# Reading an antibody interface with isopentenyl-diphosphate delta-isomerase

The target was isopentenyl-diphosphate delta-isomerase: MEKVILVDERDNIVGTMEKLEAHKKGLLHRAFSILLFNSKGELLLQKRAASKYHSAGLWTNACCSHPLPEESMEHATRRKLLQEMGIDLQPEYAYKFIYKARLDNDLTEHELDHVFTAVFDGTPVINTDEVEAWKYIDIASLKQDIADNPDHYTFWFKLILDHPELALLPV

The starting binder was an antibody Fv: VH: QVQLVQSGAEVKKPGASVKVSCKASGYTSTNYWINWVRQAPGQGLEWMGEILFDSGAAYYDEKFQGRVTMTRDTSISTAYMELSRLRSDDTAVYYCARERNSKGSNENYWGQGTTVTVSS VL: DIQMTQSPSFLSASVGDRVTITCRASQSVLDFLAWYQQKPEKAPKRLIYKATSLDSGVPSRFSGSGSGTEFTLTISSLQPEDFATYYCQQTISQLQTFGQGTKLEIK

Backbone model:
């Protein structure tokens, strides 16, 4: 069973817990989200596989997941990006924030989310157990599609895109 | 029907502590959040923190960190909020509110409020 | 912190009027916004959750709209029992802030 790192509001480790149990108990845990831009400034998205326990079939950033106990964020981001998207690179830390959302099925997404970025111009090789589809999209078209079809996108992806710190990044 | 019944009014001196209780009655699961919200006389609503009743995990507004403790006793369906080192500006009505989002149901119930008066 | 600003702070209207109250967030809260009604000496009562979803038992004259940073509560035909103070609340961040409130009085 996959474990996550429990943290306090200042990102200090306070324990570990099985991932589904942490979501059932609404406990704050470390997470990361990876934004990949190509040289044209388009964002690489993934469509979550239908088998995911929440937010299945929704579009989101290139990769989002959790570090394992005793795993560095650098190792975790590289590991999951390779596992899900077949991309071997080291993303760079950008910013972090806390969100809490009560999901269906008595689950709570309560995460200290670390946002990472990198440039990637290639074609992903998706792991179809985790990822159903992928695409590149320019930011203006993406924002328009979110405005027209907000229920096609994960809520955390929309938070990441609207976060003030994102506008400060060099892209 | 779920009802939240809070403990009675309290009068305290500066420097003391107060512990307000919030008892749920009726059929309930334990997978719900209890929020604590206060309202000073003539003022708006101020969110203080929340506790997940099942796990006991609690999260507070930073301005109360170190003075507030939220707990629960699952055997009697009761949540508690304790505020220490009371000051005159802690005079307020303190509410508990229950939240749960389950498929087909989004619940929000409030207690009747507990008046806490802090005077020297 | 996400600041929630309501407008107007005070509103006077007649029975049967259409009333609109707005709430603005200092940064996007998506649709994680609720509206509450509070009568004097009473606990708040939630009217709307997820910006637009009406709570059970709330009259259909109440409606919510908006997303992101700007939200509106509308009462389509004001009734005498709607005299109250109204609050918005965002619930997406750690600090789940309320707006300062809008007091609605009947002329």
């Amino acid at each position: 069973m996959e474990k996550v790192i429990l943290v306090d509001e200042r990102d200090n480790i306070v324990g570990t817990m099985e991932k589904l149990e942490a979501h059932k108990k609404g406990l704050l845990h470390r997470a990361f989200s990876i934004l990949l831009f190509n040289s044209k400034g388009e964002l690489l998205l993934q469509k979550r596989a239908a088998s995911k326990y929440h937010s299945a079939g929704l579009w989101t950033n290139a990769c989002c997941s959790h570090p394992l106990p005793e795993e560095s964020m650098e190792h975790a981001t590289r590991r999951k990006l390779l596992q899900e998207m077949g991309i071997d690179l080291q993303p760079e830390y950008a910013y972090k924030f806390i969100y809490k959302a009560r999901l269906d099925n008595d689950l709570t997404e309560h995460e200290l989310d670390h946002v990472f970025t990198a440039v990637f111009d290639g074609t992903p090789v998706i792991n179809t157990d985790e990822v159903e589809a992928w695409k590149y999209i320019d930011i203006a078209s993406l924002k328009q599609d979110i405005a027209d079809n907000p229920d096609h996108y994960t809520f955390w992806f929309k938070l990441i895109l609207d976060h003030p710190e994102l506008a400060l990044l060099p892209v | 029907q779920v009802q939240l019944v809070q403990s009675g009014a309290e009068v305290k001196k500066p420097g003391a502590s107060v512990k307000v209780s919030c008892k749920a009655s009726g059929y309930t699961s334990t997978n719900y959040w209890i929020n604590w919200v206060r309202q000073a006389p003539g003022q708006g609503l101020e969110w203080m923190g929340e506790i997940l009743f099942d796990s006991g995990a609690a999260y507070y507004d930073e301005k109360f960190q170190g003075r507030v403790t939220m707990t629960r006793d699952t055997s009697i369906s009761t949540a508690y909020m304790e505020l220490s080192r009371l000051r005159s500006d802690d005079t307020a009505v303190y509410y508990c509110a229950r939240e749960r989002n389950s498929k087909g149901s989004n619940e929000n119930y409030w207690g009747q409020g507990t008046t806490v008066t802090v005077s020297s | 912190d996400i600041q929630m600003t309501q407008s107007p702070s005070f509103l006077s209207a007649s029975v049967g009027d259409r009333v609109t109250i707005t709430c603005r967030a200092s940064q996007s809260v998506l649709d994680f916004l609720a509206w509450y009604q509070q009568k004097p000496e009473k606990a708040p009562k939630r009217l709307i959750y997820k910006a637009t979803s009406l709570d059970s038992g709330v009259p259909s004259r109440f409606s919510g709209s908006g997303s992101g940073t700007e939200f509106t509560l509308t009462i389509s035909s004001l009734q005498p029992e709607d005299f109250a103070t109204y609050y918005c609340q965002q619930t997406i961040s750690q600090l789940q802030t309320f707006g300062q409130g809008t007091k609605l009085e009947i002329k």

HC and LC mark the binder's heavy and light chains, and numbering runs sequentially along each chain. Every structure and binding outcome here was predicted by computer, and none was measured.

Let's look at the site. The light chain lay against the target's helical residues Phe155, Lys158, Leu159 and Asp162. Both chains met the strand carrying target Lys100, Ala101 and Arg102, and the heavy chain also reached the stretch from target Lys25 to Leu28 and the area around Asp106.

## CDR-L3 and the surface around target Leu159

The first mutant, LC S93Y, was expected to be a far stronger binder than the start. The serine had made no lasting contact, whereas the tyrosine rested against target Phe97 and Leu159, and neighbouring LC Ile92 gained a contact with target Phe155. The ring probably covered hydrophobic surface that serine was too small to reach. This mutant became the running best.

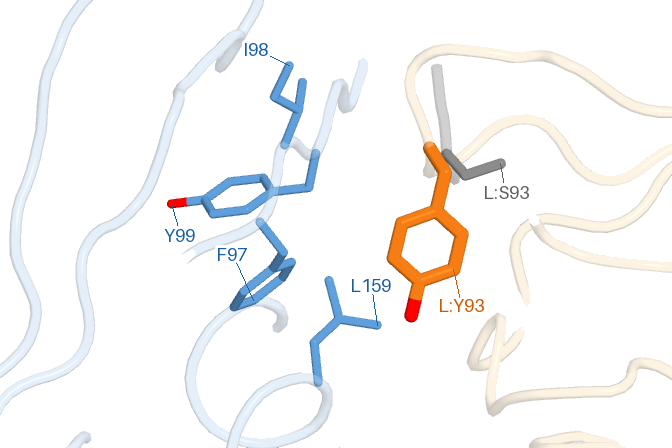
LC S93Y is shown with the old side chain in gray, the new one in orange, and target Phe97, Ile98, Tyr99 and Leu159 in blue. Dashes in these pictures mark polar contacts in a single prediction; the discussion ignores those that don't recur across predictions.

At the same position, LC Y93R gave what was expected to be a much weaker binder than the running best. No reliable pose emerged, so we can only infer that a charged, flexible side chain was a poor substitute for a ring against target Phe97 and Leu159. The tyrosine stayed.

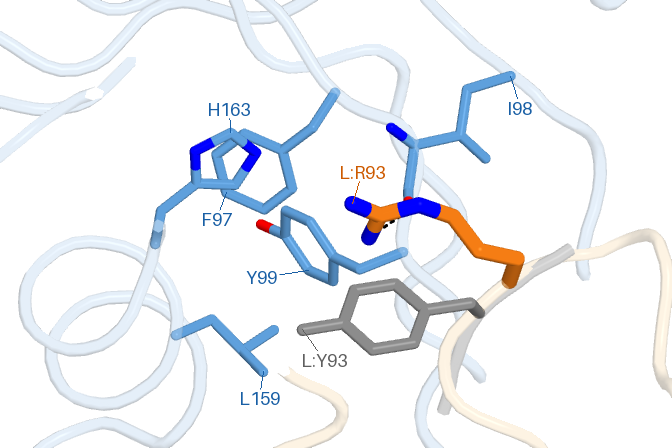
LC Y93R is shown beside target Phe97, Tyr99, Leu159 and His163.

One residue earlier, LC I92L was also expected to be a far weaker binder. Leucine kept the backbone hydrogen bond to target Lys100 and the packing against Ala101 and Leu159, but lost Phe155. The two side chains differ only in where they branch, which suggests that shape mattered here as well as hydrophobicity. Isoleucine was retained.

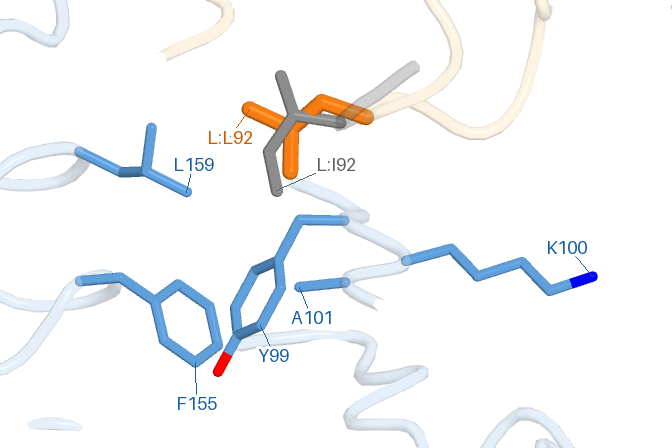
LC I92L is shown among target Lys100, Ala101, Phe155 and Leu159.

## CDR-H2 and the light-chain loops

The double mutant HC Y59V + LC S28H was expected to be a much weaker binder and was set aside. HC Tyr59, in CDR-H2, had lain against target Leu28 and His110 and hydrogen-bonded to the Leu28 backbone. LC Ser28, in CDR-L1, had hydrogen-bonded to target Asp162. Valine may have been too short or histidine too bulky, but the mutant could not be placed with confidence, and the two effects could not be separated.

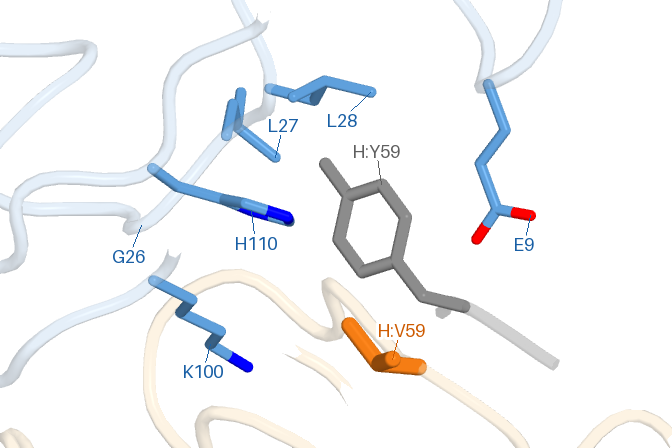
HC Y59V is shown near target Glu9, Leu27, Leu28 and His110.

Back in CDR-L3, LC Q94L was expected to be a far weaker binder. Leucine still touched target Glu9 and Ile98, but could not make glutamine's hydrogen bonds to Glu9 and His110. Elsewhere, LC Ile92 picked up target Tyr99, and HC Glu50 stopped packing against target Lys100. This spot seemed to need a polar partner, and glutamine stayed.

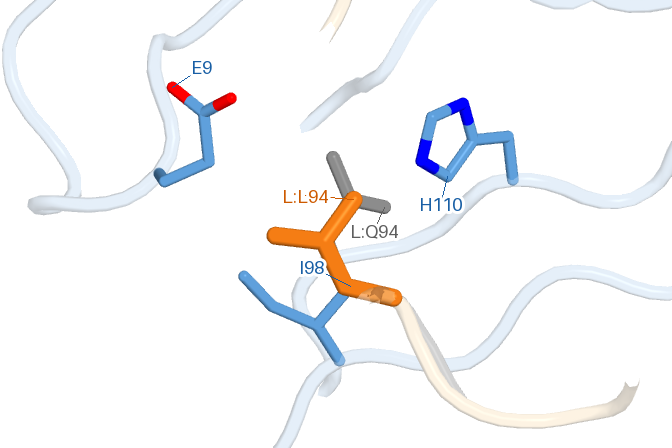
LC Q94L is shown with target Glu9, Ile98 and His110.

With LC F32L + I92W, the expectation was again a much weaker binder, and neither mutation was kept. Both original residues had touched target Ala101 and Phe155, with LC Ile92 also reaching Leu159. The mutant had no dependable pose. Tryptophan may have crowded a close fit, or removing the CDR-L1 ring may have left a gap.

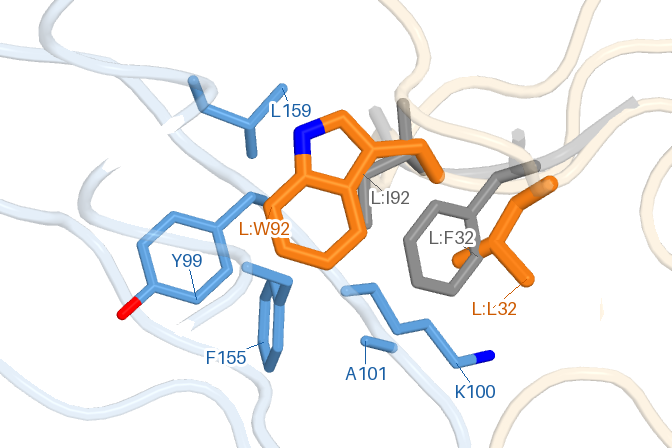
LC F32L + I92W is laid onto the earlier design's pose, beside target Lys100, Ala101, Phe155 and Leu159.

HC Y59R, made alone, was expected to be a far weaker binder and was dropped. Its position on the target was uncertain, but a reasonable inference is that arginine, for all its length, could not reproduce the fit of a flat ring against target Leu28 and His110.

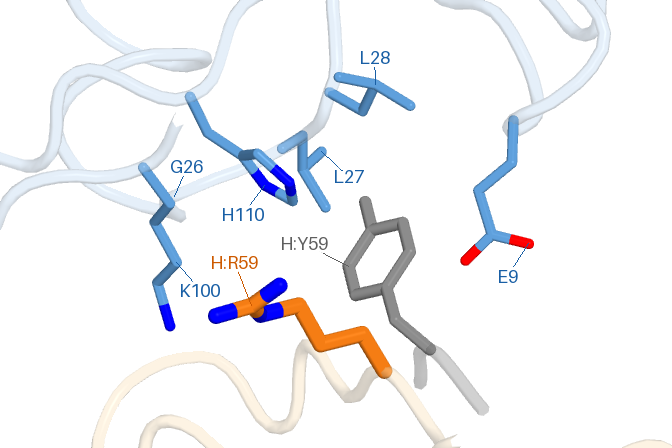
HC Y59R is shown near target Glu9, Leu28, Lys100 and His110.

Next came HC Y59F + LC Y93R, expected to be a much weaker binder as well. Phenylalanine lacked the hydroxyl that presumably bonded to the backbone of target Leu28, while arginine replaced the ring on target Phe97 and Leu159. No trustworthy pose resulted. Because LC Y93R had been very damaging alone, the pair said little about phenylalanine. Both tyrosines remained.

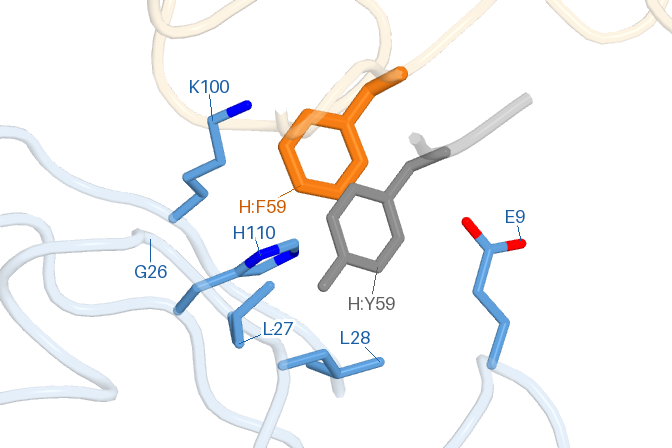
HC Y59F is shown beside target Leu27, Leu28 and His110.

## CDR-H3 and the surroundings of target Arg102

HC N101R + LC L30Y was expected to be a far weaker binder, leaving the running best unchanged. HC Asn101 had only grazed target Arg102, Leu103, Asp104 and Asp106, while LC Leu30 had nestled against target Phe155, Lys158 and Leu159. Charge repulsion near target Arg102 and crowding at the helix were both plausible, although there was no reliable structure to support either.

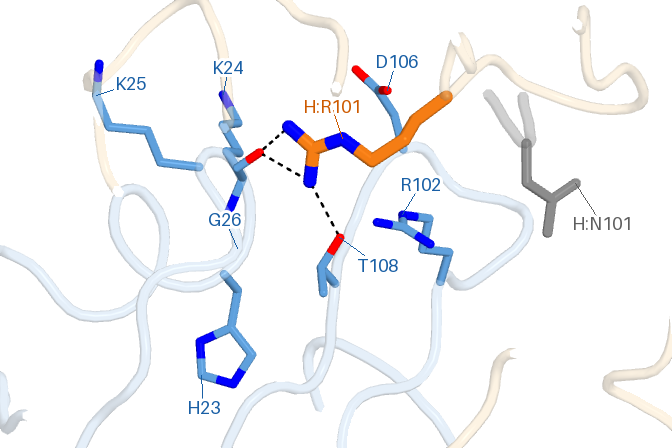
HC N101R is shown with target Lys24, Lys25, Arg102 and Asp106.

Two mutations within CDR-H3, HC E99A + S102R, were together expected to make a much weaker binder and were discarded. HC Glu99 had made slight contact with target Arg102, as had HC Ser102 with target Asp106. Such light contacts hardly explained the result, and the new pose was unresolved. Making the loop more positive near target Lys100 and Arg102 may have contributed.

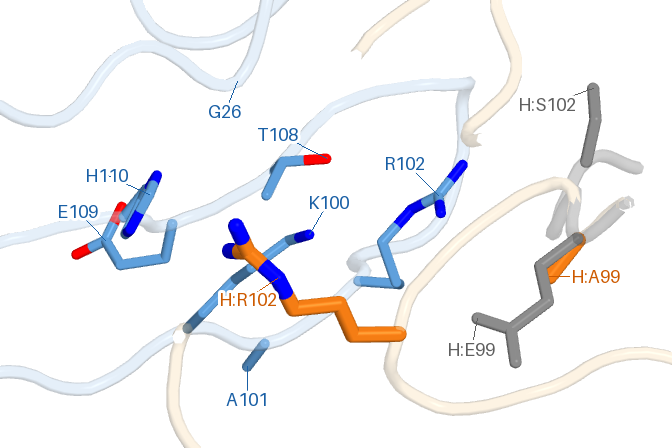
HC E99A + S102R is laid onto the earlier design's pose, near target Lys100, Arg102 and Glu109.

The single mutant HC N101Y was expected to be a stronger binder and became the running best. Where asparagine had brushed the surface, tyrosine settled against target Arg102, perhaps because an aromatic ring pairs well with arginine's flat, charged end.

Other contacts shifted too. HC Asp54 gained a salt bridge to target Lys25, and HC Tyr59 and Tyr60 engaged target Glu9. Meanwhile HC Asn31, Trp33 and Ser55 lost their packing against target Asp106, Arg102 and Lys25, respectively.

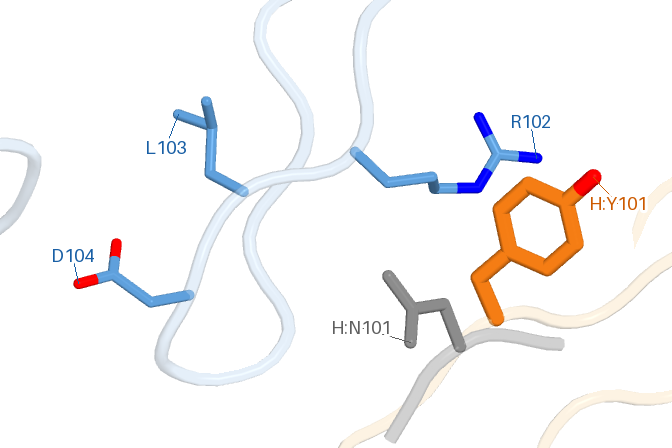
HC N101Y is shown beside target Arg102, Leu103 and Asp104.

## The base of CDR-L3 and the surrounding loops

HC N106H + LC L95Y was expected to bind about as well as the new running best and was not adopted. Neither residue at HC position 106 held a steady contact. LC Tyr95, unlike the leucine, touched and hydrogen-bonded to target Glu9. HC Asn31 and Trp33 regained target Asp106 and Arg102, but HC Trp33, Asp54 and Tyr59 lost target Lys100, Lys25 and Glu9, respectively. The gains and losses may have cancelled.

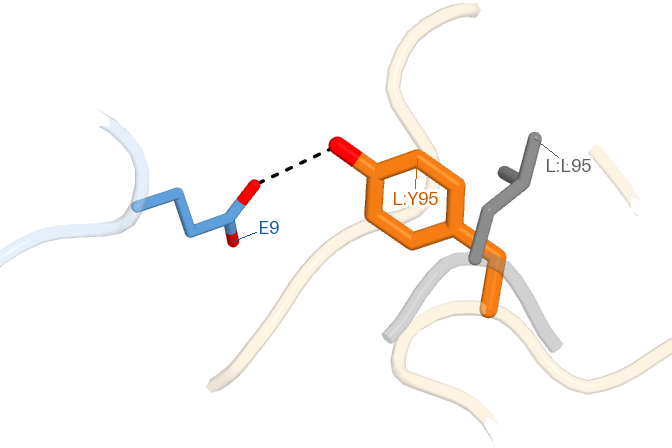
LC L95Y is shown next to target Glu9.

For LC Q96D, expected binding was likewise about unchanged. Glutamine had no steady partner, whereas aspartate formed salt bridges with target Lys100 and Arg102. HC Arg100 also paired with target Asp106, LC Thr91 hydrogen-bonded to target Arg102, and LC Gln94 packed against target Glu9, while HC Trp33 lost target Lys100. Charged groups must shed water to pair, which may have offset the attraction. The running best stood.

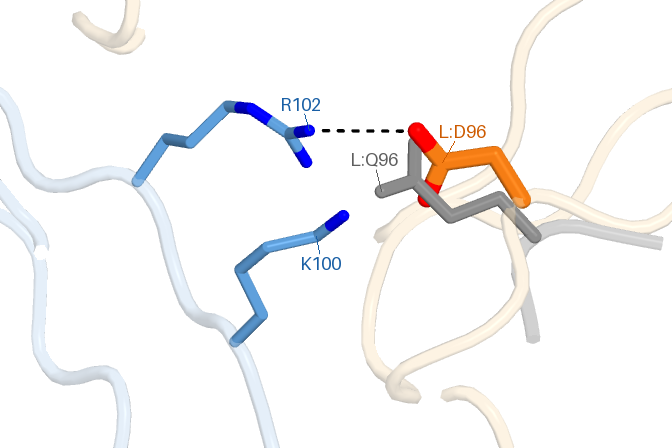
LC Q96D is shown with target Lys100 and Arg102.

The combination HC L52F + LC Q96D was expected to be neither a stronger nor a weaker binder to any clear degree, and it was not carried forward. The aspartate made the same two salt bridges. In CDR-H2, leucine had touched target Lys25 and Leu27, but phenylalanine touched only Lys25, so the larger side chain apparently added nothing.

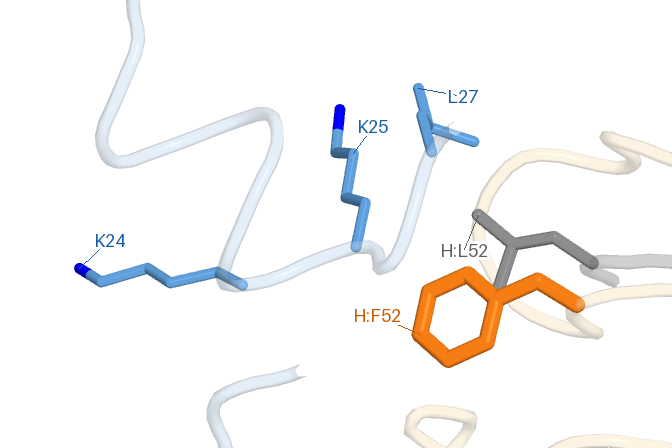
HC L52F is shown near target Lys24, Lys25 and Leu27.

LC L30F + I92V was expected to be a far weaker binder, so both original residues stayed. They had shared target Phe155 and Leu159, and the mutant yielded no convincing pose. Both replacements were hydrophobic, which again suggested a need for particular shapes, though neither could be blamed individually.

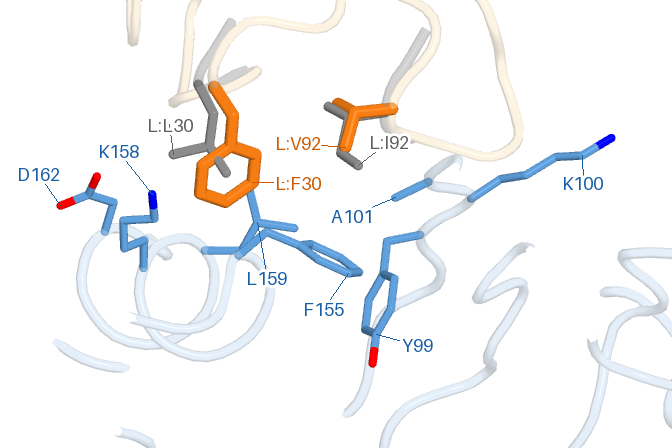
LC L30F + I92V is laid onto the earlier design's pose, among target Ala101, Phe155, Lys158 and Leu159.

LC L95Y + Q96D was expected to be a stronger binder and became the running best. Neither original residue had held a steady contact. LC Asp96 again bridged to target Lys100 and Arg102, with the same gains elsewhere as when it was made alone, while HC Trp33 lost target Lys100 and LC Ile92 lost target Tyr99.

LC Tyr95 made no lasting contact this time, so the contacts did not explain why the pair surpassed the aspartate alone. The tyrosine might have steadied the loop from within the antibody.

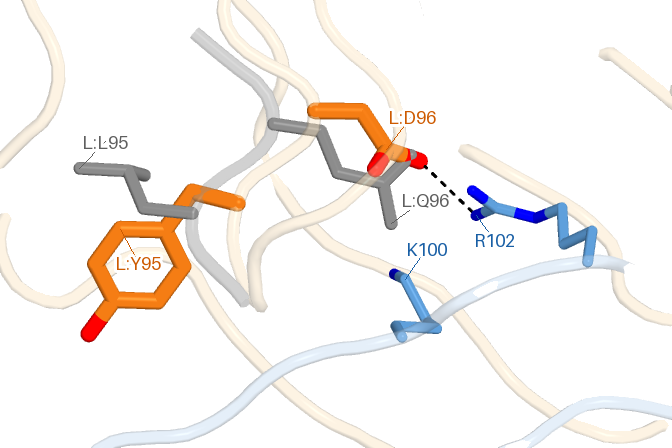
LC L95Y + Q96D is shown with target Lys100 and Arg102.

## The interface as a whole

The best design overall carried HC N101Y and LC S93Y + L95Y + Q96D. It had a confidently modelled interface and was expected to be a far stronger binder than the start.

Its sequence was: VH: QVQLVQSGAEVKKPGASVKVSCKASGYTSTNYWINWVRQAPGQGLEWMGEILFDSGAAYYDEKFQGRVTMTRDTSISTAYMELSRLRSDDTAVYYCARERYSKGSNENYWGQGTTVTVSS VL: DIQMTQSPSFLSASVGDRVTITCRASQSVLDFLAWYQQKPEKAPKRLIYKATSLDSGVPSRFSGSGSGTEFTLTISSLQPEDFATYYCQQTIYQYDTFGQGTKLEIK

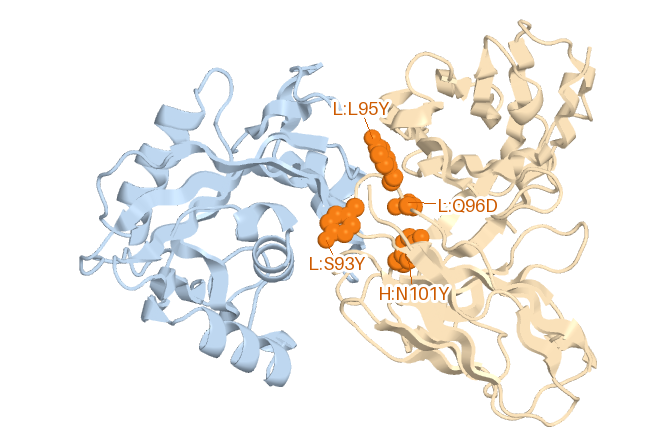
The whole final complex is shown with the target in pale blue, the binder in pale orange, and the side chains that differ from the start as orange spheres.

So what did this target want from a binder? The predictions favored closely fitted hydrophobic side chains around target Phe97, Phe155 and Leu159, namely tyrosine at LC 93 and isoleucine at LC 92. LC Leu30 and Phe32 belonged to the same patch, although they were only changed alongside other residues. Near target Glu9, Leu28 and His110, the predictions favored side chains that both packed and hydrogen-bonded: tyrosine at HC 59 and glutamine at LC 94.

Around target Lys100 and Arg102, they favored tyrosine at HC 101 and aspartate at LC 96, the latter helping only when joined by tyrosine at LC 95. They argued against putting arginine in place of HC Tyr59 or LC Tyr93, removing the polar end of LC Gln94, or reshaping LC Ile92 even subtly. More tentatively, since the evidence came from double mutants, they also argued against adding positive charge to CDR-H3.